# Reading a Helical Binder Against a Carph-isopro Domain

A proline makes a good landmark on this target, the carph-isopro domain-containing protein from *Sphingomonas*: several binder side chains gather around it. The binder is a 94-residue minibinder that meets the target with two helices.

Target sequence: MTTFTDHSELIDALGGAAKVAAAPDVATLPVNVRAWAARNRIPPEYWPGVILLAVEKNLPVTAEWLMQTTPPRRRPAQEAQAA

Starting binder sequence: LSPGERRALEAEDARLLKKAKKAFKKEQKASNPLQRHLRGVRREARKFGSRREQRAVGRKHAKKRRPLAKEVQKEFKKFVKITDQIHAINAKLA

Co-folded model of the target and the binder:
Amino acid sequence: MTTFTDHSELIDALGGAAKVAAAPDVATLPVNVRAWAARNRIPPEYWPGVILLAVEKNLPVTAEWLMQTTPPRRRPAQEAQAA
Amino acid sequence: LSPGERRALEAEDARLLKKAKKAFKKEQKASNPLQRHLRGVRREARKFGSRREQRAVGRKHAKKRRPLAKEVQKEFKKFVKITDQIHAINAKLA
């Protein structure tokens, strides 16, 4: 399937965390992009760079799609109880 | 899609990509001071243990944050308009 349904799959379609992190328009550490993939959430401050990288790879990534595919925030009680 | 139409769309795609890169740089220019400000606010908030106190730090800095965020949103909208145009052209070329 050439379509992707979430932020983690988008990162894979862009070539994986290391390649995304190294892209000049994203320019961050691979560990940060791996965290985005694990949380299935690209921080909004990186959306312009990710959109531009996707455009260069002919992938139809829009700001609307990124908003619609951002997962709901985790409940604090669930995380606090697990600790 | 005729060969002439394809060449015209490909030329427009290249033009829009250049334009998108220029708009991206303007968005980055607006974003950098906002991100520096937010990092400072988070550093201050981290000194407090409660969410109530941490939110109060955020409210304390809202007047400075608001115009920075507004400028970022302005430049982001310009950038997105261009990339949406590129997506539309790429859909015709598919």

That landmark is the target's Pro48. In the starting model, the binder's Phe24 and Glu27 on helix 1 and its Phe76 and Phe79 on helix 2 all rest against it. Further along, the binder's His87 and Asn90 reach the target's loop around Asn58 to Val61.

Structures and outcomes alike, better, worse or unchanged, are computed estimates, not measurements. Each candidate is compared with the incumbent, the best design so far, and replaces it only if it is predicted to do better.

## 1. Glu27→Ala with Gln35→Asn

We are deciding which designs to keep: should the candidate with Glu27→Ala and Gln35→Asn bind the target worse than the incumbent? Yes, far worse, by prediction, so the starting design stays. On helix 1, Glu27 lies against the target's Pro48 and Gln35 against its Glu45. The candidate has no reliable modelled pose, so its new contacts can't be read. Both mutations shorten a side chain that was in contact, which may be the problem, but the pair doesn't show which matters more.

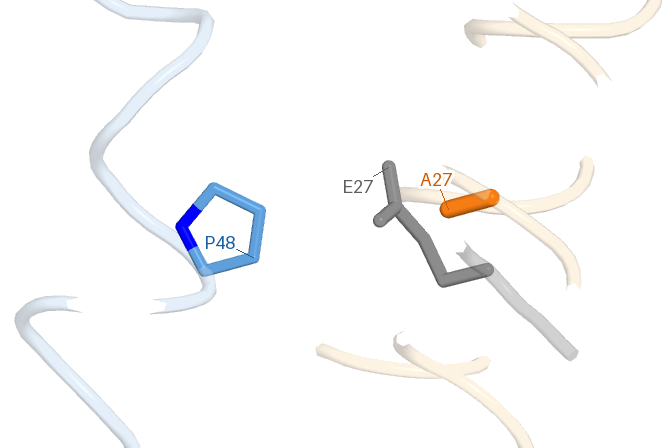
Close-up of Glu27→Ala, with the old side chain in gray, the new one in orange and the target's Pro48 in blue. Throughout, dashed lines are the polar contacts of just the one model drawn; the text goes by what most predictions agree on, which may be fewer bonds.

## 2. Ala20→Val with Lys21→Ile

Assume Ala20→Val and Lys21→Ile are introduced on helix 1. Is binding predicted to drop? Yes, by a large margin, and the incumbent stands. Lys21 pairs its positive charge with the target's Glu56 and rests on Leu52; Ile21 holds no steady contact with either. Residue 20 only grazes Leu52 before and after. The likely reason is the lost charge pairing, since isoleucine has nothing to offer a glutamate.

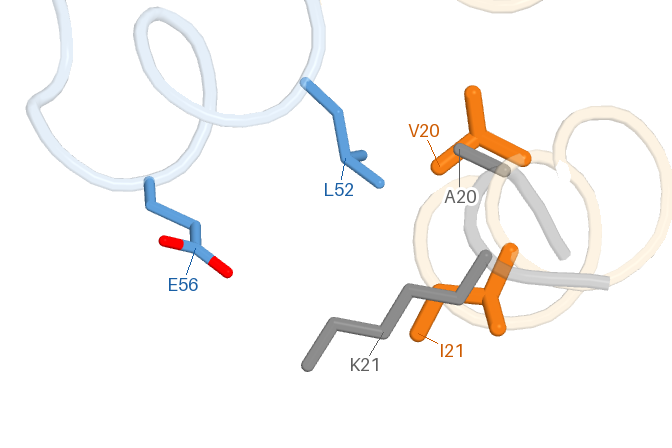
Close-up of Lys21→Ile and Ala20→Val beside the target's Leu52 and Glu56.

## 3. Ala20→Trp with Phe79→Met

Would Ala20→Trp and Phe79→Met leave the binder binding any differently from the incumbent? Yes, far more weakly, according to the prediction, and the incumbent is kept. Ala20, on helix 1, lightly meets the target's Leu52, while Phe79, on helix 2, lies against Pro48 and Ile51. The candidate's pose is too uncertain to interpret. A bulky tryptophan in place of a tiny alanine may crowd the interface, but the loss of Phe79's ring could equally be to blame.

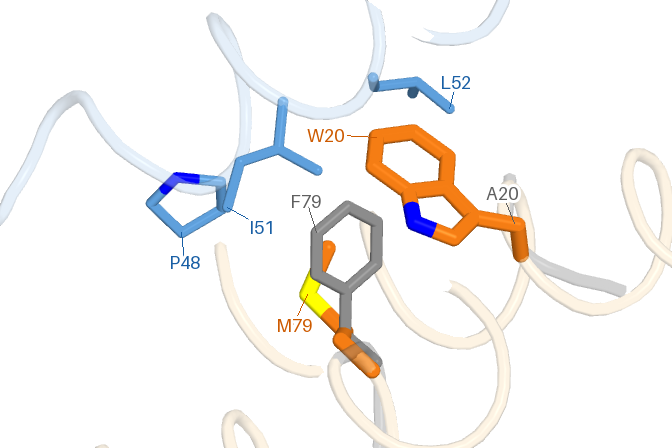
Close-up of Phe79→Met and Ala20→Trp, laid onto the earlier design's pose, with the target's Pro48, Ile51 and Leu52.

## 4. Phe24→Leu with Asn90→Val

If Phe24→Leu and Asn90→Val were made, would the result be a stronger or weaker binder? Weaker, the prediction says, so the incumbent remains. On helix 1, Phe24 touches the target's Asp25, Pro48, Gly49 and Leu52; Leu24 keeps all but Gly49. On helix 2, Asn90 hydrogen-bonds to the target's Asn58, whereas Val90 merely rests against it. Valine's side chain can't hydrogen-bond, a plausible cost beside a polar asparagine, though the smaller residue 24 may contribute too.

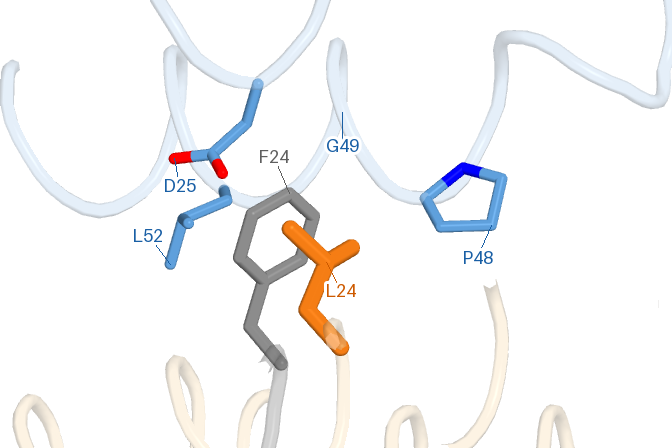
Close-up of Phe24→Leu among the target's Asp25, Pro48, Gly49 and Leu52.

## 5. Glu27→Trp with Ser31→Asn

How do Glu27→Trp and Ser31→Asn, both on helix 1, alter the way the binder recognises the target? Recognition is predicted to improve, and this candidate becomes the incumbent. Residue 27 rests against the target's Pro48 before and after, but now with a broad aromatic ring instead of a charged chain. That probably suits a proline better. Residue 31 has no steady contact in either version, so the contacts point to Trp27, without proving that it deserves all the credit.

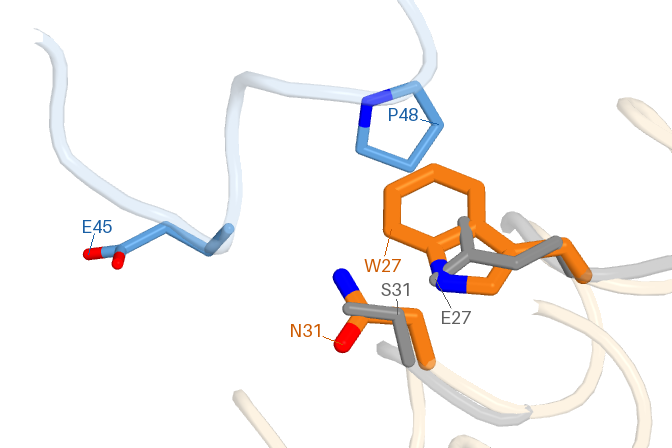
Close-up of Glu27→Trp and Ser31→Asn near the target's Glu45 and Pro48.

## 6. Phe24→Thr with Thr83→Leu

Should the candidate with Phe24→Thr and Thr83→Leu bind worse than the incumbent? Yes, far worse, as modelled, and the incumbent holds. Phe24 still spans the target's Asp25, Pro48, Gly49 and Leu52, and Thr83, on helix 2, sits against Ile51 and Val55. No dependable pose emerges for the candidate. Threonine is much smaller and more polar than phenylalanine, so a gap at position 24 is a reasonable suspicion; the effect of Leu83 can't be separated from it.

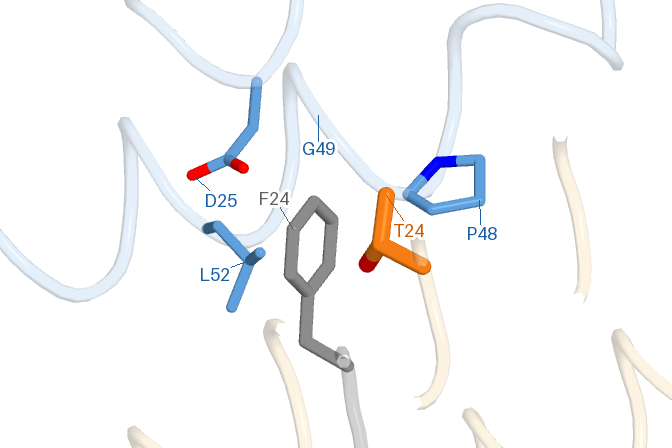
Close-up of Phe24→Thr with the target's Asp25, Pro48, Gly49 and Leu52.

## 7. Lys21→Arg with His87→Trp

Assume Lys21→Arg and His87→Trp are introduced. Is binding predicted to drop? No, it is predicted to rise, and the candidate becomes the incumbent. Arg21 pairs with two target acids, Asp25 and Glu56, where Lys21 paired only with Glu56. On helix 2, His87 touched the target's Pro60, Val61 and Thr62; Trp87 gives up Thr62 but adds Ala54, Val55, Asn58 and Leu59, still hydrogen-bonding to the backbone of Val61. The larger aromatic surface likely helps, but the two mutations share the credit.

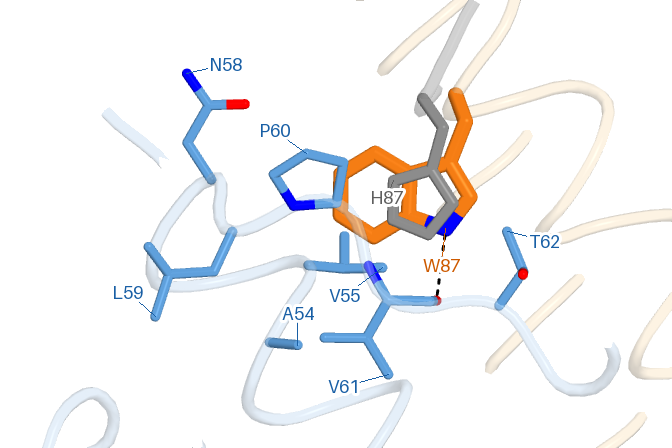
Close-up of His87→Trp with the target's Ala54, Val55, Asn58, Leu59, Pro60, Val61 and Thr62.

## 8. Arg59→Gln with Val80→Glu

Would Arg59→Gln and Val80→Glu, both on helix 2, leave the binder binding any differently? Yes, far more weakly, by prediction, so the incumbent is unchanged. Arg59 has no steady contact with the target, while Val80 rests on its Ala63. The candidate's pose can't be trusted. The likelier culprit is Glu80, which would set a charge against a small nonpolar alanine.

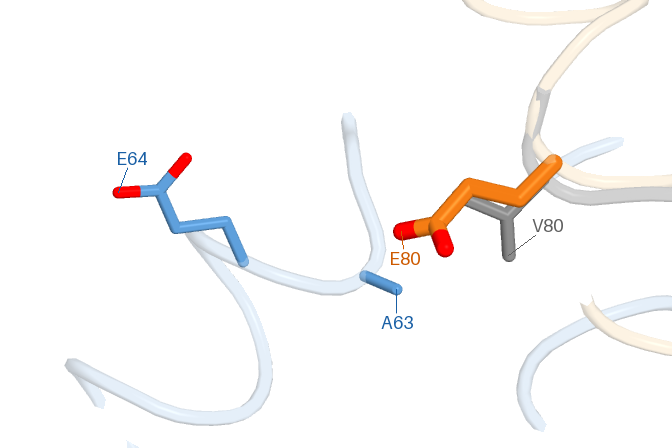
Close-up of Val80→Glu near the target's Ala63 and Glu64.

## 9. Arg21→Lys with Trp27→Glu

If Arg21→Lys and Trp27→Glu were made, restoring the starting residues at both positions, would the binder be stronger or weaker? Much weaker, the model predicts, and the incumbent keeps its place. Lys21 only grazes the target's Glu56 and no longer pairs with Asp25. Glu27 still meets Pro48 but loses Trp27's contact with Glu45. Weaker charge pairing and a lost aromatic face could both matter here.

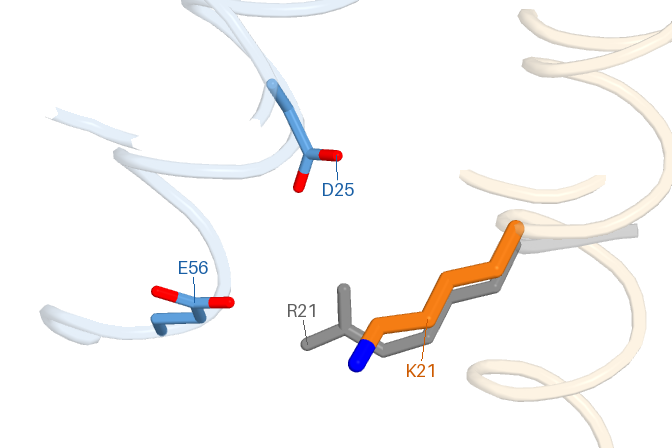
Close-up of Arg21→Lys facing the target's Asp25 and Glu56.

## 10. Leu17→Tyr with Phe79→Val

How do Leu17→Tyr and Phe79→Val alter recognition of the target? It is predicted to worsen greatly, so the incumbent carries on. Leu17, on helix 1, brushes the target's Leu52 and Val55; Phe79 lies against Pro48, Ile51 and Leu52. With no credible pose for the candidate, its contacts stay unknown. Valine is far smaller than phenylalanine and may leave Pro48 poorly covered, but Tyr17 could also be at fault.

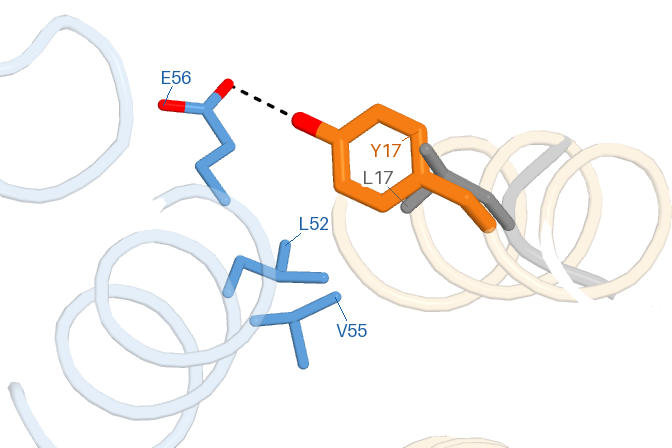
Close-up of Leu17→Tyr with the target's Leu52, Val55 and Glu56.

## 11. Leu17→Gln with Phe24→Met

Should the helix 1 candidate with Leu17→Gln and Phe24→Met bind worse than the incumbent? Yes, far worse, by prediction, and it is set aside. Yet Met24 keeps all four of Phe24's target contacts: Asp25, Pro48, Gly49 and Leu52. Gln17 rests on Val55 but loses Leu52, and the binder's Gln35 lets go of Glu45. A polar glutamine among nonpolar neighbours may hurt, but the contacts don't account for so large a drop.

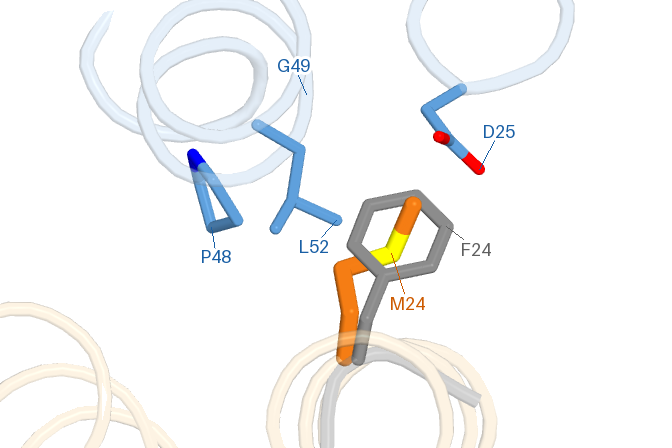
Close-up of Phe24→Met with the target's Asp25, Pro48, Gly49 and Leu52.

## 12. Arg52→Glu with Phe76→Met

Assume Arg52→Glu and Phe76→Met are introduced on helix 2. Is binding predicted to drop? Yes, and the incumbent stays. Phe76 touches the target's Trp47, Pro48 and Ala63; Met76 keeps only Pro48. Residue 52 has no steady contact either way. Losing the aromatic ring beside Trp47 is the likely cost, though a charge reversal at 52 could act in ways contacts don't show.

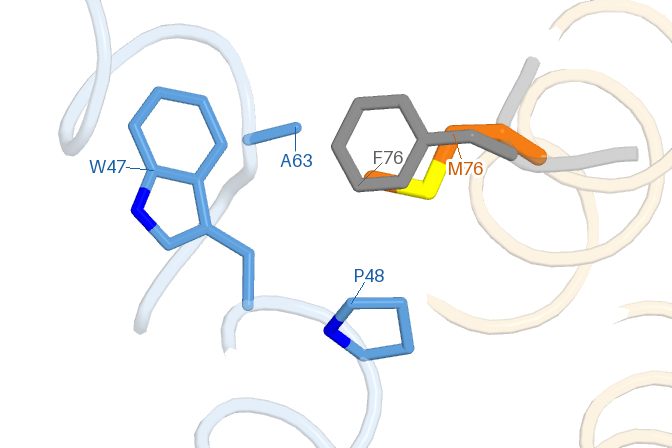
Close-up of Phe76→Met with the target's Trp47, Pro48 and Ala63.

## 13. Leu17→Val with Phe76→Trp

Would Leu17→Val and Phe76→Trp leave binding any different? Yes, much weaker, as predicted, so the incumbent survives. Trp76 retains Phe76's contacts with the target's Trp47, Pro48 and Ala63. Elsewhere, Val17 no longer reaches Leu52, the binder's Gln35 loses Glu45 and its Trp87 loses Asn58. Tryptophan's extra bulk may shift the binder slightly, but that is only a guess from these scattered losses.

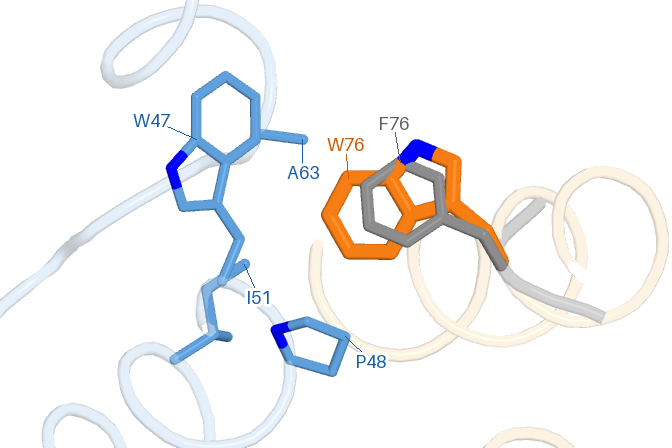
Close-up of Phe76→Trp with the target's Trp47, Pro48, Ile51 and Ala63.

## 14. Arg55→Tyr with Phe76→Tyr

If Arg55→Tyr and Phe76→Tyr were made on helix 2, would the binder be stronger or weaker? Far weaker, by prediction, and the incumbent is retained. Tyr76 keeps the target's Pro48 but loses Trp47 and Ala63, and the binder's Gln35 loses Glu45. Residue 55 makes no steady contact in either form. Tyrosine's added polar hydroxyl may sit poorly in this nonpolar spot.

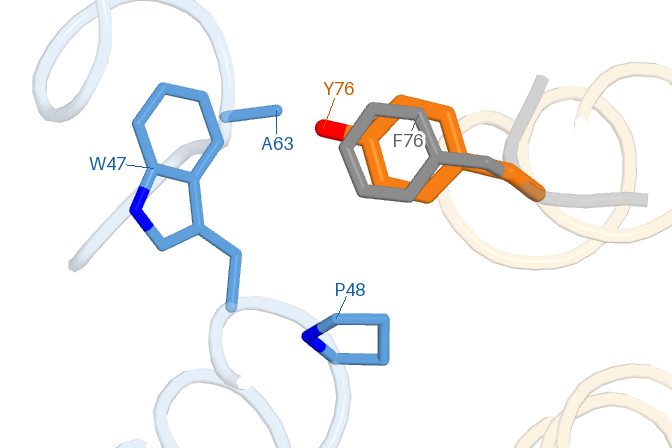
Close-up of Phe76→Tyr with the target's Trp47, Pro48 and Ala63.

## 15. Leu17→Ile with Trp27→Tyr

How do Leu17→Ile and Trp27→Tyr, both on helix 1, alter recognition? It is predicted to worsen, leaving the incumbent in place. Tyr27 still rests on the target's Pro48 and gains a hydrogen bond to the backbone of Glu45. Ile17 sits against Val55 but loses Leu52. Tyrosine's smaller aromatic surface may be a cost that the new hydrogen bond doesn't repay, though Ile17 could share the blame.

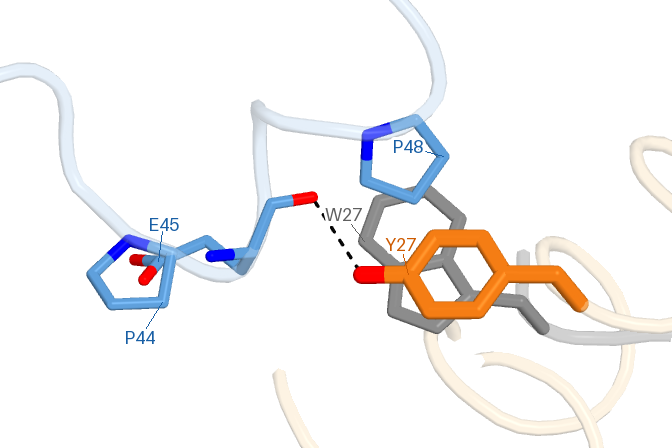
Close-up of Trp27→Tyr with the target's Pro44, Glu45 and Pro48.

## 16. Gln73→Arg with Asn90→Arg

Should the helix 2 candidate with Gln73→Arg and Asn90→Arg bind worse than the incumbent? No, it is predicted to bind better, and it becomes the incumbent. Asn90 had come to only graze the target's Asn58; Arg90 hydrogen-bonds to Asn58 and to the backbone of Val55. Arg21's pairing with Asp25 and Trp87's packing against Val61 are lost. Arginine's longer, polar reach plausibly outweighs those losses. Residue 73 has no steady contact before or after, though its share isn't isolated.

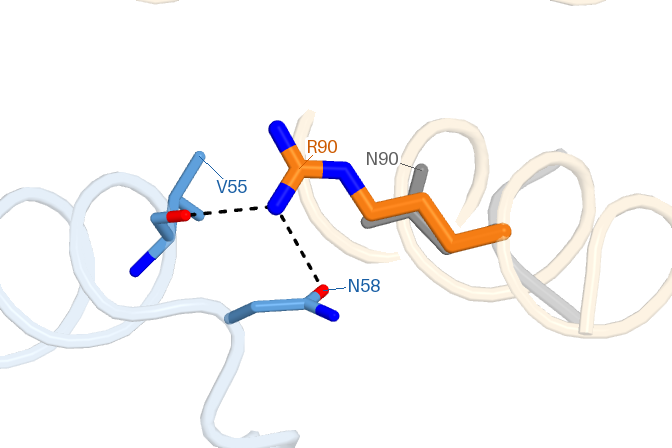
Close-up of Asn90→Arg with the target's Val55 and Asn58.

## 17. Arg73→Val with Ile86→Glu

Assume Arg73→Val and Ile86→Glu are introduced on helix 2. Is binding predicted to drop? Yes, so the incumbent stays. The contacts explain little: residue 86 grazes the target's Val55 in both versions, residue 73 touches nothing steadily, and Arg21 even regains Asp25. A charged glutamate beside a nonpolar valine may be unfavourable, but losing Arg73 can't be ruled out.

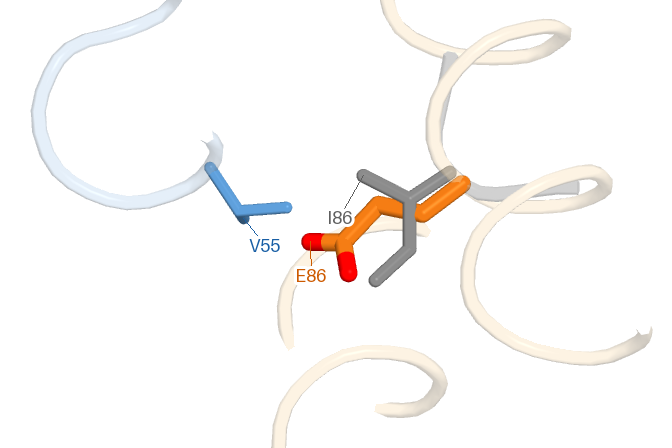
Close-up of Ile86→Glu beside the target's Val55.

## The design that stands

The overall best is the candidate with Gln73→Arg and Asn90→Arg, which also carries Lys21→Arg, Glu27→Trp, Ser31→Asn and His87→Trp. It is predicted to bind far better than the starting design.

Final binder sequence: LSPGERRALEAEDARLLKKARKAFKKWQKANNPLQRHLRGVRREARKFGSRREQRAVGRKHAKKRRPLAKEVRKEFKKFVKITDQIWAIRAKLA

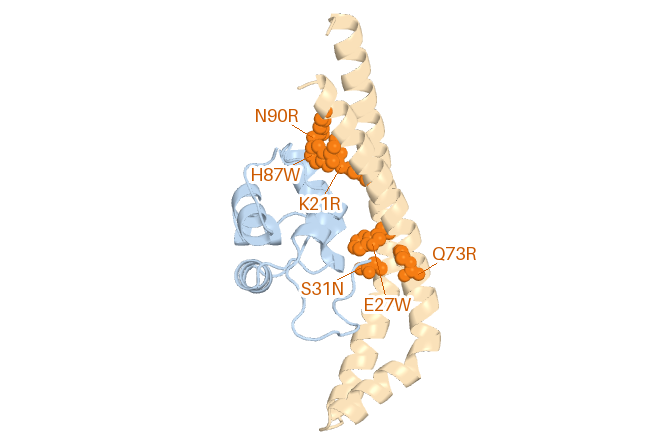
The whole final complex, with the target in pale blue, the binder in pale orange and the side chains that differ from the start as orange spheres.

## What this target wants from a binder

Around the target's Pro48, the predictions favor large aromatic side chains: phenylalanine at binder positions 24, 76 and 79, and tryptophan at 27. Size alone isn't the rule, since tryptophan at 76 appears only in a losing pair. Nor are contacts the whole story, because methionine at 24 keeps every one and still loses alongside Gln17.

At the edges, polar chemistry does more. Arginine at 21 suits the target's acids, Glu56 and at times Asp25. Arginine at 90 suits Asn58 and the backbone of Val55, while tryptophan at 87 covers the surface from Ala54 to Pro60 and hydrogen-bonds to the backbone of Val61.

The predictions advise against charge at 80, where valine meets Ala63, and probably at 86. Leucine at 17 is best left alone: tyrosine, glutamine, valine and isoleucine all lose there, each alongside another mutation. Because every candidate pairs two mutations, these are well-supported leanings rather than settled rules, and testing the changes singly would sharpen them.